# Mutating a minibinder against ribosome-binding factor A

The target is bacterial ribosome-binding factor A.

Target sequence: MVKESSYRAKRVSHLIQQEISQYLIEELPEMVGFLTVTGVEMPPDLLTAKISVSVLEKNRRESTLRLLQKKVPYFRKLLANRLNLRYNPQLIFVIDHSADYEEKIDQLLELVKKNEPEDKN

Starting binder: NLSPAERRFLEDAYVYILGKVDKYARDLRQAPPEDTSLIRSAENKYDHYSTLARRIKEALIATQ

The predicted pose of the binder on its target:
Amino acid sequence: MVKESSYRAKRVSHLIQQEISQYLIEELPEMVGFLTVTGVEMPPDLLTAKISVSVLEKNRRESTLRLLQKKVPYFRKLLANRLNLRYNPQLIFVIDHSADYEEKIDQLLELVKKNEPEDKN
Amino acid sequence: NLSPAERRFLEDAYVYILGKVDKYARDLRQAPPEDTSLIRSAENKYDHYSTLARRIKEALIATQ
Repeated sequence: MVKESSYRAKRVSHLIQQEISQYLIEELPEMVGFLTVTGVEMPPDLLTAKISVSVLEKNRRESTLRLLQKKVPYFRKLLANRLNLRYNPQLIFVIDHSADYEEKIDQLLELVKKNEPEDKN
Repeated sequence: NLSPAERRFLEDAYVYILGKVDKYARDLRQAPPEDTSLIRSAENKYDHYSTLARRIKEALIATQ
């Protein structure tokens, strides 16, 4: 069970990411550079799409999610027309915190590097 | 040197980053061969997380 069902969810997820990203470029160009769709995850039943977004300025994350949530009915109509899905997925926007997590990793790795003995000649 | 809490964070981070490596390796195996933008993106992510995982492991070894 079933490679075909896994491919479908992956393909639909990728297409959703492309469509929403293209919308941002075309209709909200002022957000280009500070709002990025970083991934879409869907279960095999295709009923929900979790759309991860990166927001450059941390103090804008709440307002950006509110904007995206307000646009959900439009996104669902756009996706239904473009993807020809039997059931429109529920869309859930979440903040991608992976960059914040990686920043802390980098800070700790730099701390270790700073405290290593230097090789000298 | 790392505090016990910092060391635990890096140990948990190593597991998380290895999960990312596995994810993008799967994306590459499943990518249609003609979708070069998906392939290129997945390759860049795979390389990024593989490098980060190696850096974390080296730091954990260096500070044990």

All structures here are predicted, and every binding outcome is computed from their interfaces rather than measured.

1. The first mutant carries F9M and D27Q. Binder Phe9 lies against target Tyr101, Lys104, Ile105 and Leu108, while binder Asp27 pairs with target Lys10. Given these mutations, the model expects diminished binding. The methionine reaches only Lys104 and Leu108, and the glutamine loses the salt bridge; either loss could be responsible.

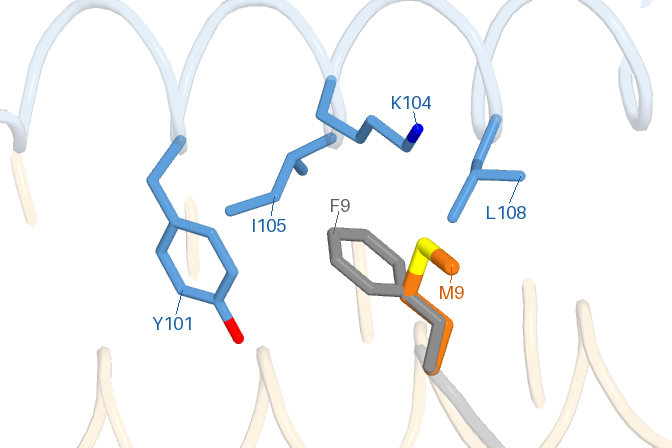
F9M beside target Tyr101, Lys104, Ile105 and Leu108, with the old side chain gray, the new one orange and target residues blue. Throughout, dashed lines are the polar contacts of just the one model drawn; the text follows the consensus of the predictions, so the two can differ.

2. Next come E6Q and P32R. Binder Glu6 rests on target Leu108, and Pro32, in the binder's loop, grazes target Arg11. With both mutations, the binder is predicted to bind far better, and this mutant becomes the parent. The glutamine keeps Leu108, while the arginine lies against target Tyr7 and makes a backbone hydrogen bond to it. Binder Asp35 now engages target Tyr7 and Arg11, and binder Ser37 bonds to target His14. This network plausibly outweighs having two arginines close together.

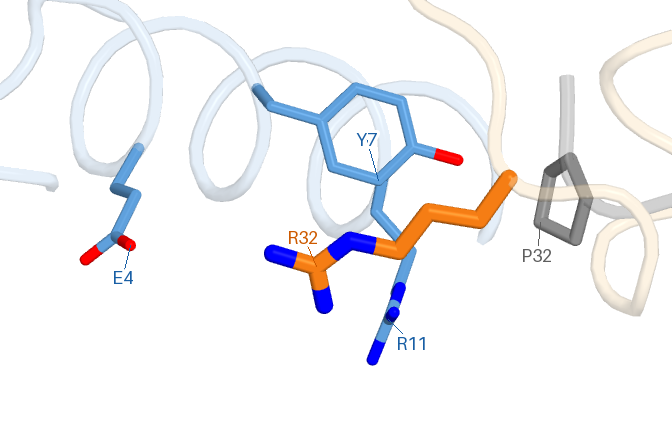
P32R with target Glu4, Tyr7 and Arg11.

3. F9R and H48T replace the ring lying across target Tyr101 and its neighbors, and a histidine bonded to target Glu102. For this pair, the prediction is looser binding. The arginine only brushes target Tyr101 and Leu108, and the threonine finds no lasting partner, suggesting a cost in both packing and hydrogen bonding.

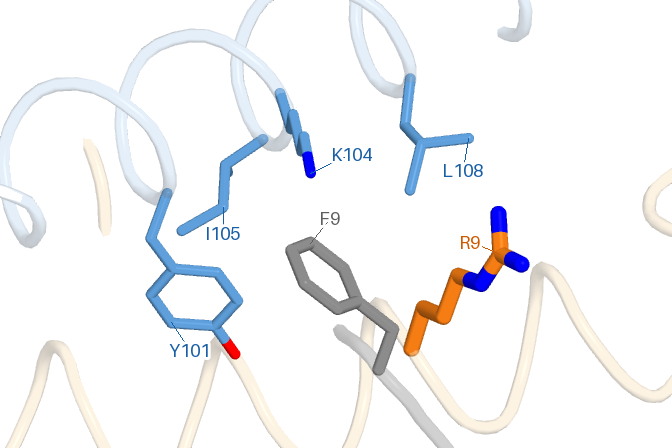
F9R with target Tyr101, Lys104, Ile105 and Leu108.

4. A31G and R32W alter the binder's loop, where Ala31 skims target Tyr7 and Arg32 bonds to it. The model expects greatly diminished binding. The tryptophan lies against target Tyr7 and Lys10 without the backbone hydrogen bond. Losing that bond or the positive charge may matter, and glycine may loosen the loop.

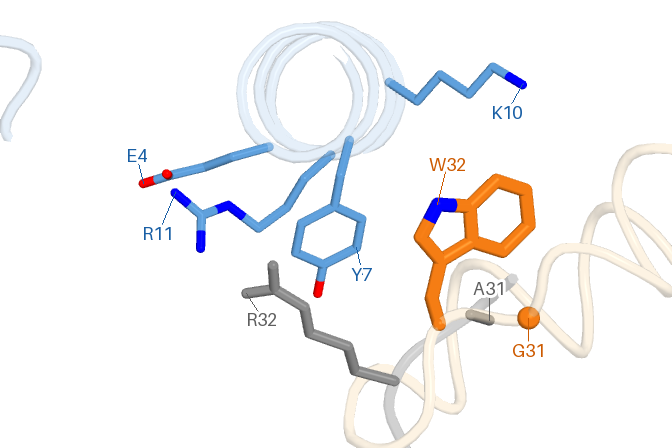
R32W and A31G with target Glu4, Tyr7, Lys10 and Arg11.

5. F9D and H48Y revisit the ring on target Tyr101 and the histidine bonded to target Glu102. Given these, the binder is predicted to bind worse. Both new residues make only glancing contact. Aspartate is probably too short and polar for the nonpolar patch, and tyrosine does not reproduce the histidine's bond.

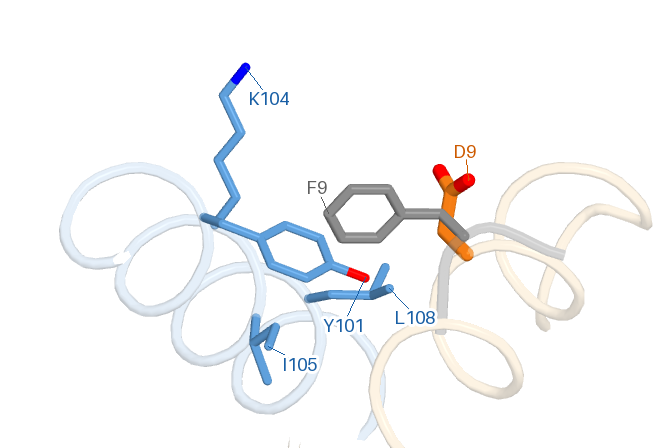
F9D with target Tyr101, Lys104, Ile105 and Leu108.

6. This mutant combines A13Y and L38N. Binder Ala13 sits against target Tyr101 and Ile105, with a backbone hydrogen bond to the former; binder Leu38 rests on target Arg11 and His14. Here the prediction is much looser binding. The binder cannot be placed reliably, so there are no contacts to interpret. Crowding by tyrosine and lost leucine packing are both plausible.

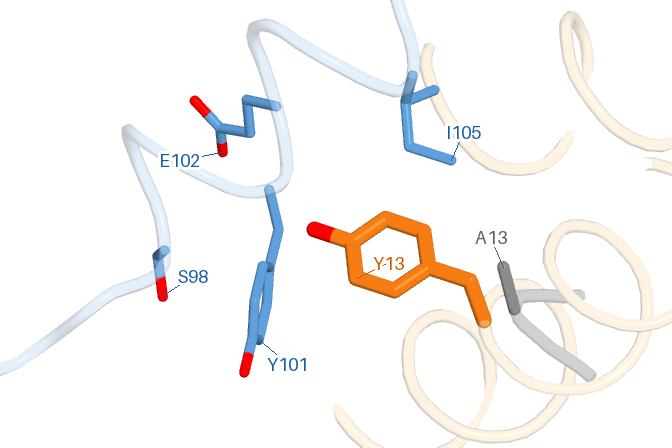
A13Y with target Ser98, Tyr101, Glu102 and Ile105.

7. Q6V and A31L change the glutamine on target Leu108 and the alanine skimming target Tyr7. Given this pair, the model expects diminished binding. Valine keeps Leu108 and leucine settles against Tyr7, but binder Arg32 and Ser37 lose their hydrogen bonds to target Tyr7 and Gln18, respectively. Extra bulk may disturb the loop's fit.

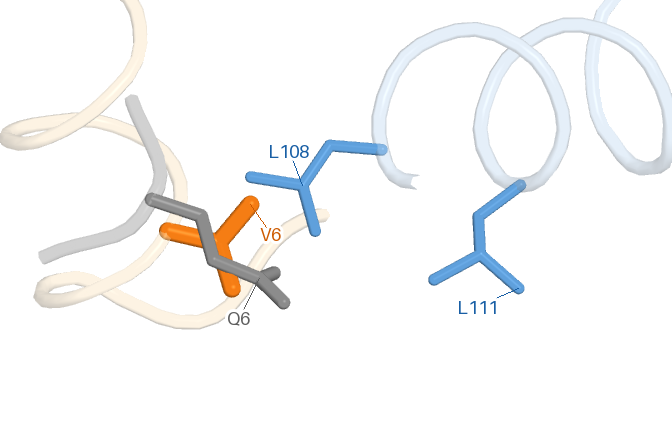
Q6V with target Leu108 and Leu111.

8. L10W and A62M replace a leucine touching target Leu108 and an alanine with no regular partner. With these, the binder is expected to bind far worse. Tryptophan spreads over target Tyr101, Lys104, Ile105 and Leu108, and methionine reaches target Val112. However, the binder shifts, and its Leu2, Gln6 and Phe9 lose contacts. The added bulk seems to displace existing packing.

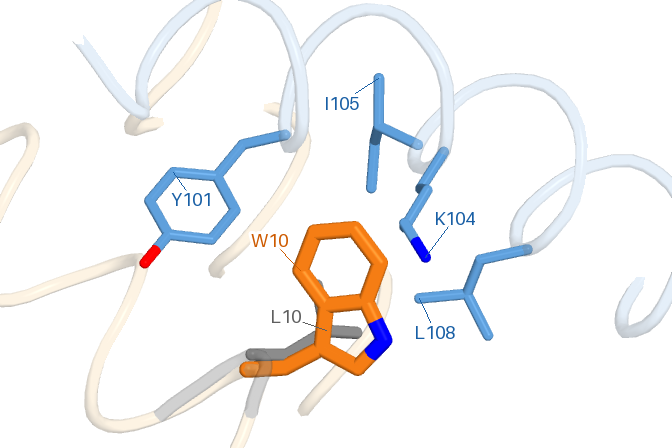
L10W with target Tyr101, Lys104, Ile105 and Leu108, the old binder superposed on the new pose.

9. Now take Q6F and R55V. Binder Gln6 touches target Leu108, while binder Arg55 forms a salt bridge with target Asp106 and lies along target Leu109. For this mutant, much looser binding is predicted. No dependable placement emerges. Removing the salt bridge is a reasonable suspect, but the phenylalanine could also contribute.

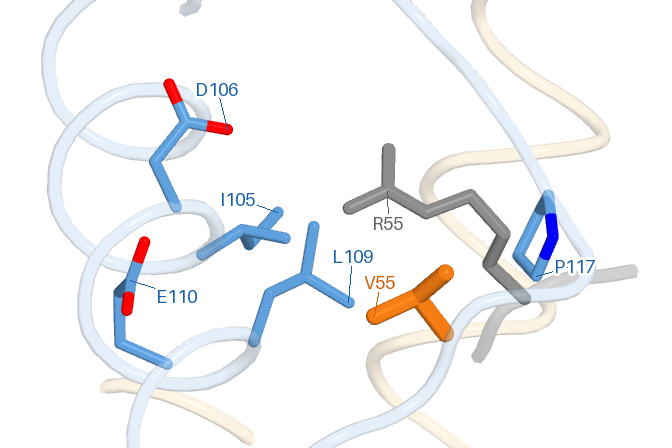
R55V with target Ile105, Asp106, Leu109, Glu110 and Pro117.

10. R32E and D35E change two loop residues bonded to target Tyr7, the aspartate also pairing with target Arg11. The model expects greatly diminished binding. Those bonds all survive, so the contacts do not explain the result. Charge reversal near target Glu4 is one possibility.

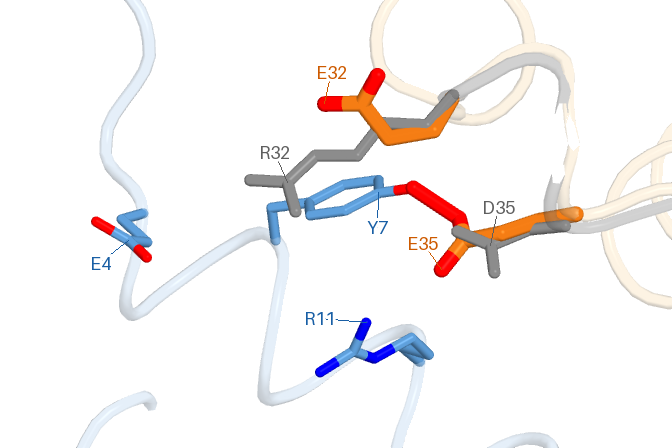
D35E and R32E with target Glu4, Tyr7 and Arg11.

11. L2R and L38A replace leucines resting, respectively, on target Val112 and on target Arg11 and His14. If given both, the binder is predicted to bind far worse. Arginine still reaches Val112, but alanine holds no contact, and binder Arg32 and Asp35 lose their hydrogen bonds to target Tyr7. A large nonpolar residue at position 38 may brace the loop.

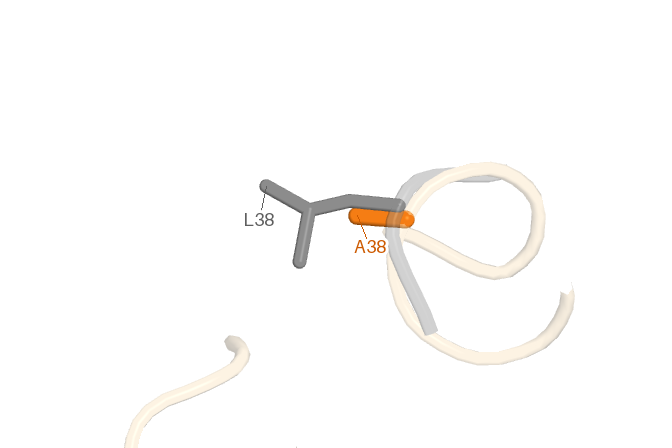
L38A, with the old binder superposed on the new pose and no target residue near enough to draw.

12. A31V and L52F enlarge the alanine near target Tyr7 and a leucine against target Glu102 and Ile105. Here the prediction is looser binding. Valine still only skims Tyr7. Phenylalanine adds target Asp106 and Leu109, but binder Ala13, His48 and Ala59 lose contacts, as though the ring wedges the surfaces apart.

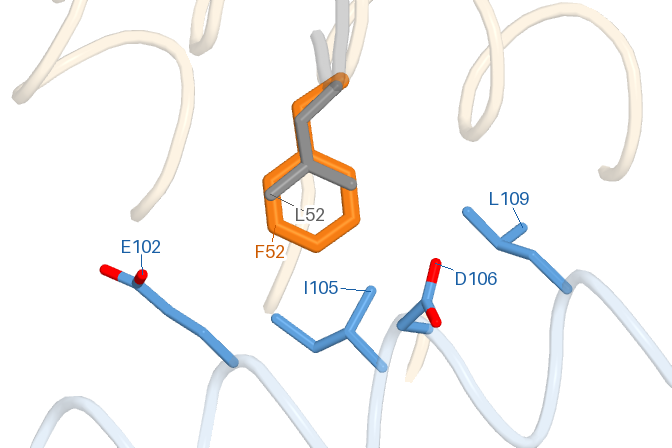
L52F with target Glu102, Ile105, Asp106 and Leu109.

13. F9D and L10I change the ring on target Tyr101 and the adjacent leucine, both touching target Leu108. Given these, the model expects diminished binding. Isoleucine retains Leu108, whereas aspartate hardly reaches the patch. Every replacement of binder Phe9 has shed packing, which suggests the ring matters, although none was tested alone.

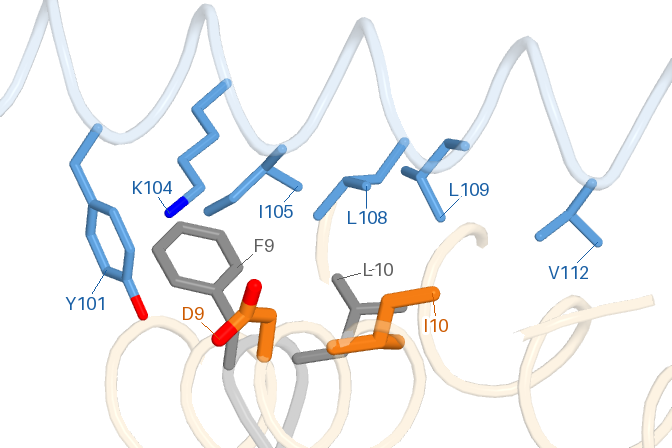
F9D and L10I with target Tyr101, Lys104, Ile105, Leu108, Leu109 and Val112.

14. L10V and L52E replace the leucine on target Leu108 and the one on target Glu102 and Ile105. With this pair, the binder is expected to bind far worse. Valine scarcely reaches Leu108, and glutamate sits against Glu102, close to target Asp106. Repulsion among these acids probably compounds the thinner packing.

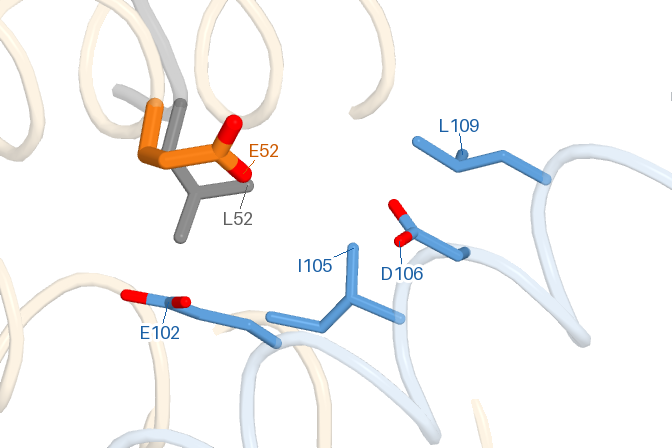
L52E with target Glu102, Ile105, Asp106 and Leu109.

15. I17S and L38M change an isoleucine touching target Ile105 and the leucine on target Arg11 and His14. For this mutant, tighter binding is predicted, and it becomes the parent. Serine makes no lasting contact, but methionine keeps both partners and adds target Tyr7, while binder Tyr16 gains a hydrogen bond to target Glu102. Methionine's reach or a slight resettling of the first helix could explain the gain.

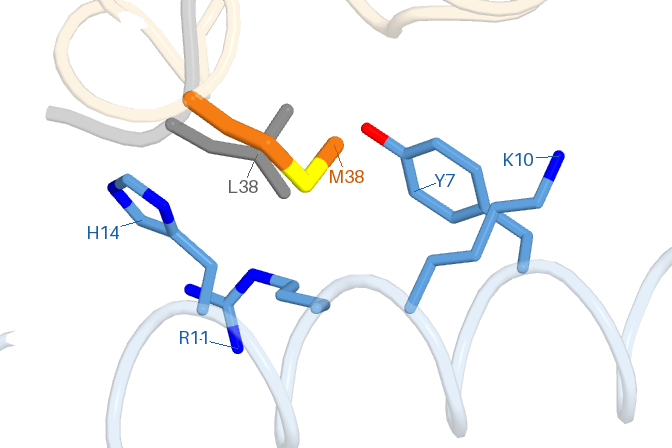
L38M with target Tyr7, Lys10, Arg11 and His14.

16. Q30E and S41F alter a glutamine grazing target Tyr7 and Lys10 and a serine grazing target His14. The model expects essentially unaltered binding, so the parent stays. Glutamate pairs with Lys10 and touches target Val2, and phenylalanine rests on His14. These additions may be too exposed to contribute much.

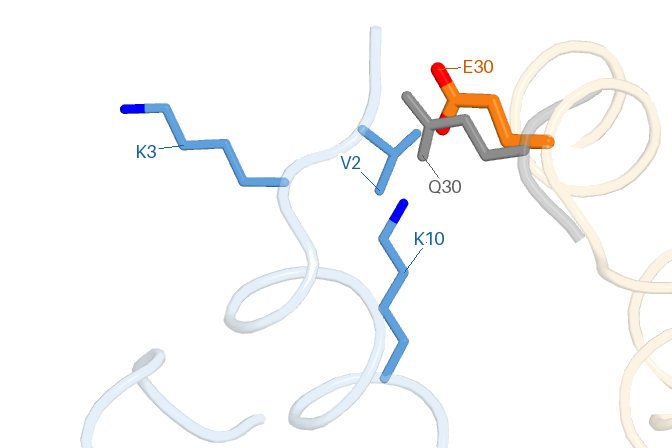
Q30E with target Val2, Lys3 and Lys10.

17. D35H and S37K replace the aspartate bonded to target Tyr7 and Arg11 and the serine bonded to target His14 and Gln18. Given both, the binder is predicted to bind worse. Histidine keeps the Tyr7 hydrogen bond but loses the salt bridge, and lysine makes neither of serine's bonds. Short polar groups seem to suit this basic patch.

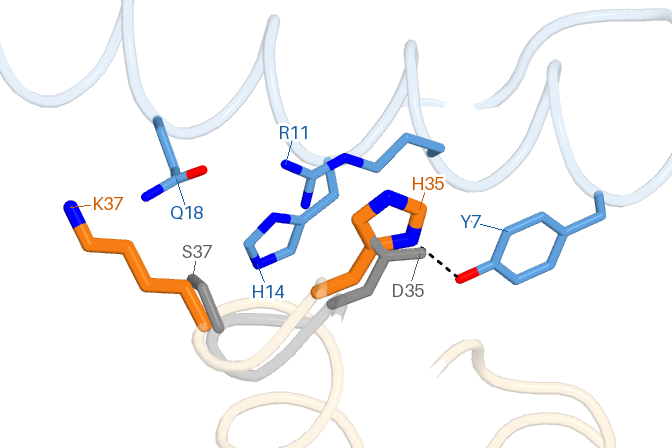
D35H and S37K with target Tyr7, Arg11, His14 and Gln18.

18. Y16R and M38L change the tyrosine on target Tyr101 and Glu102 and the methionine on target Tyr7, Arg11 and His14. This mutant is predicted to bind much like the parent, which is retained. Arginine keeps only Tyr101, and leucine gives up Tyr7. The lost contacts appear dispensable, unless the two mutations offset each other.

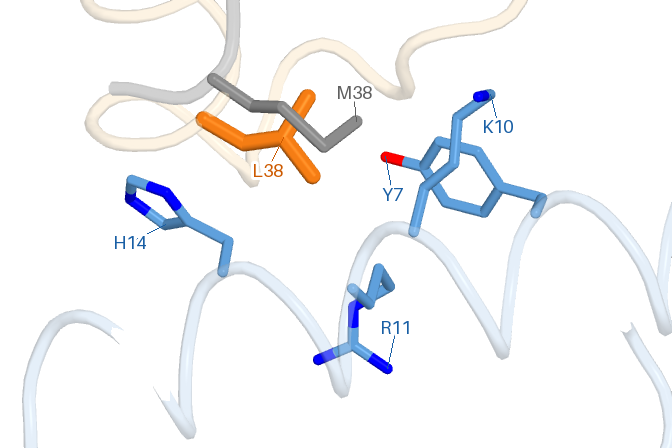
M38L with target Tyr7, Lys10, Arg11 and His14.

The best design is mutant 15, carrying E6Q, P32R, I17S and L38M. It has a confidently modelled interface and is predicted to bind far better than the start.

Final binder: NLSPAQRRFLEDAYVYSLGKVDKYARDLRQARPEDTSMIRSAENKYDHYSTLARRIKEALIATQ

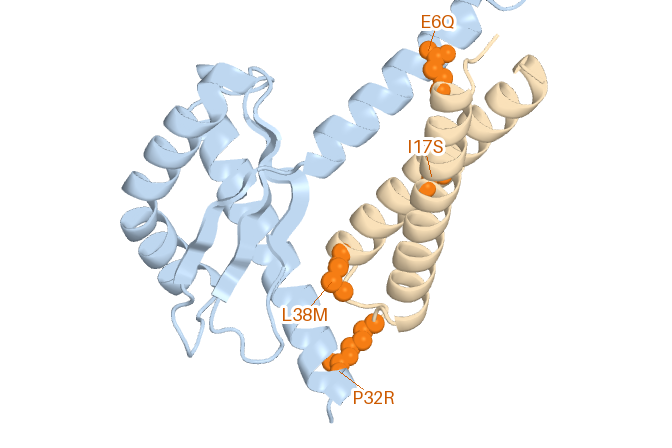
The final complex, with the target pale blue, the binder pale orange and side chains that differ from the start as orange spheres.

The predictions favor a binder that holds two target patches, though paired mutations leave individual contributions uncertain. Along the target helix from Tyr101 to Val112, they favor an aromatic ring at binder position 9, leucine-sized residues at 10 and 52, and a small residue at 13. Binder Ile56, Ala59 and Thr63 extend this packing, while binder His48, Tyr49 and Arg55 meet the target's acidic Glu102 and Asp106.

Around target Tyr7, Arg11, His14 and Gln18, the favored binder residues are an acidic Asp35, a small hydrogen-bonding Ser37, methionine or leucine at 38, and Arg32, which pairs with target Glu4 in the final model. The predictions argue against extra bulk at binder positions 10, 13, 31 and 52, acids at 9, 32 and 52, and new contacts gained at the expense of existing ones.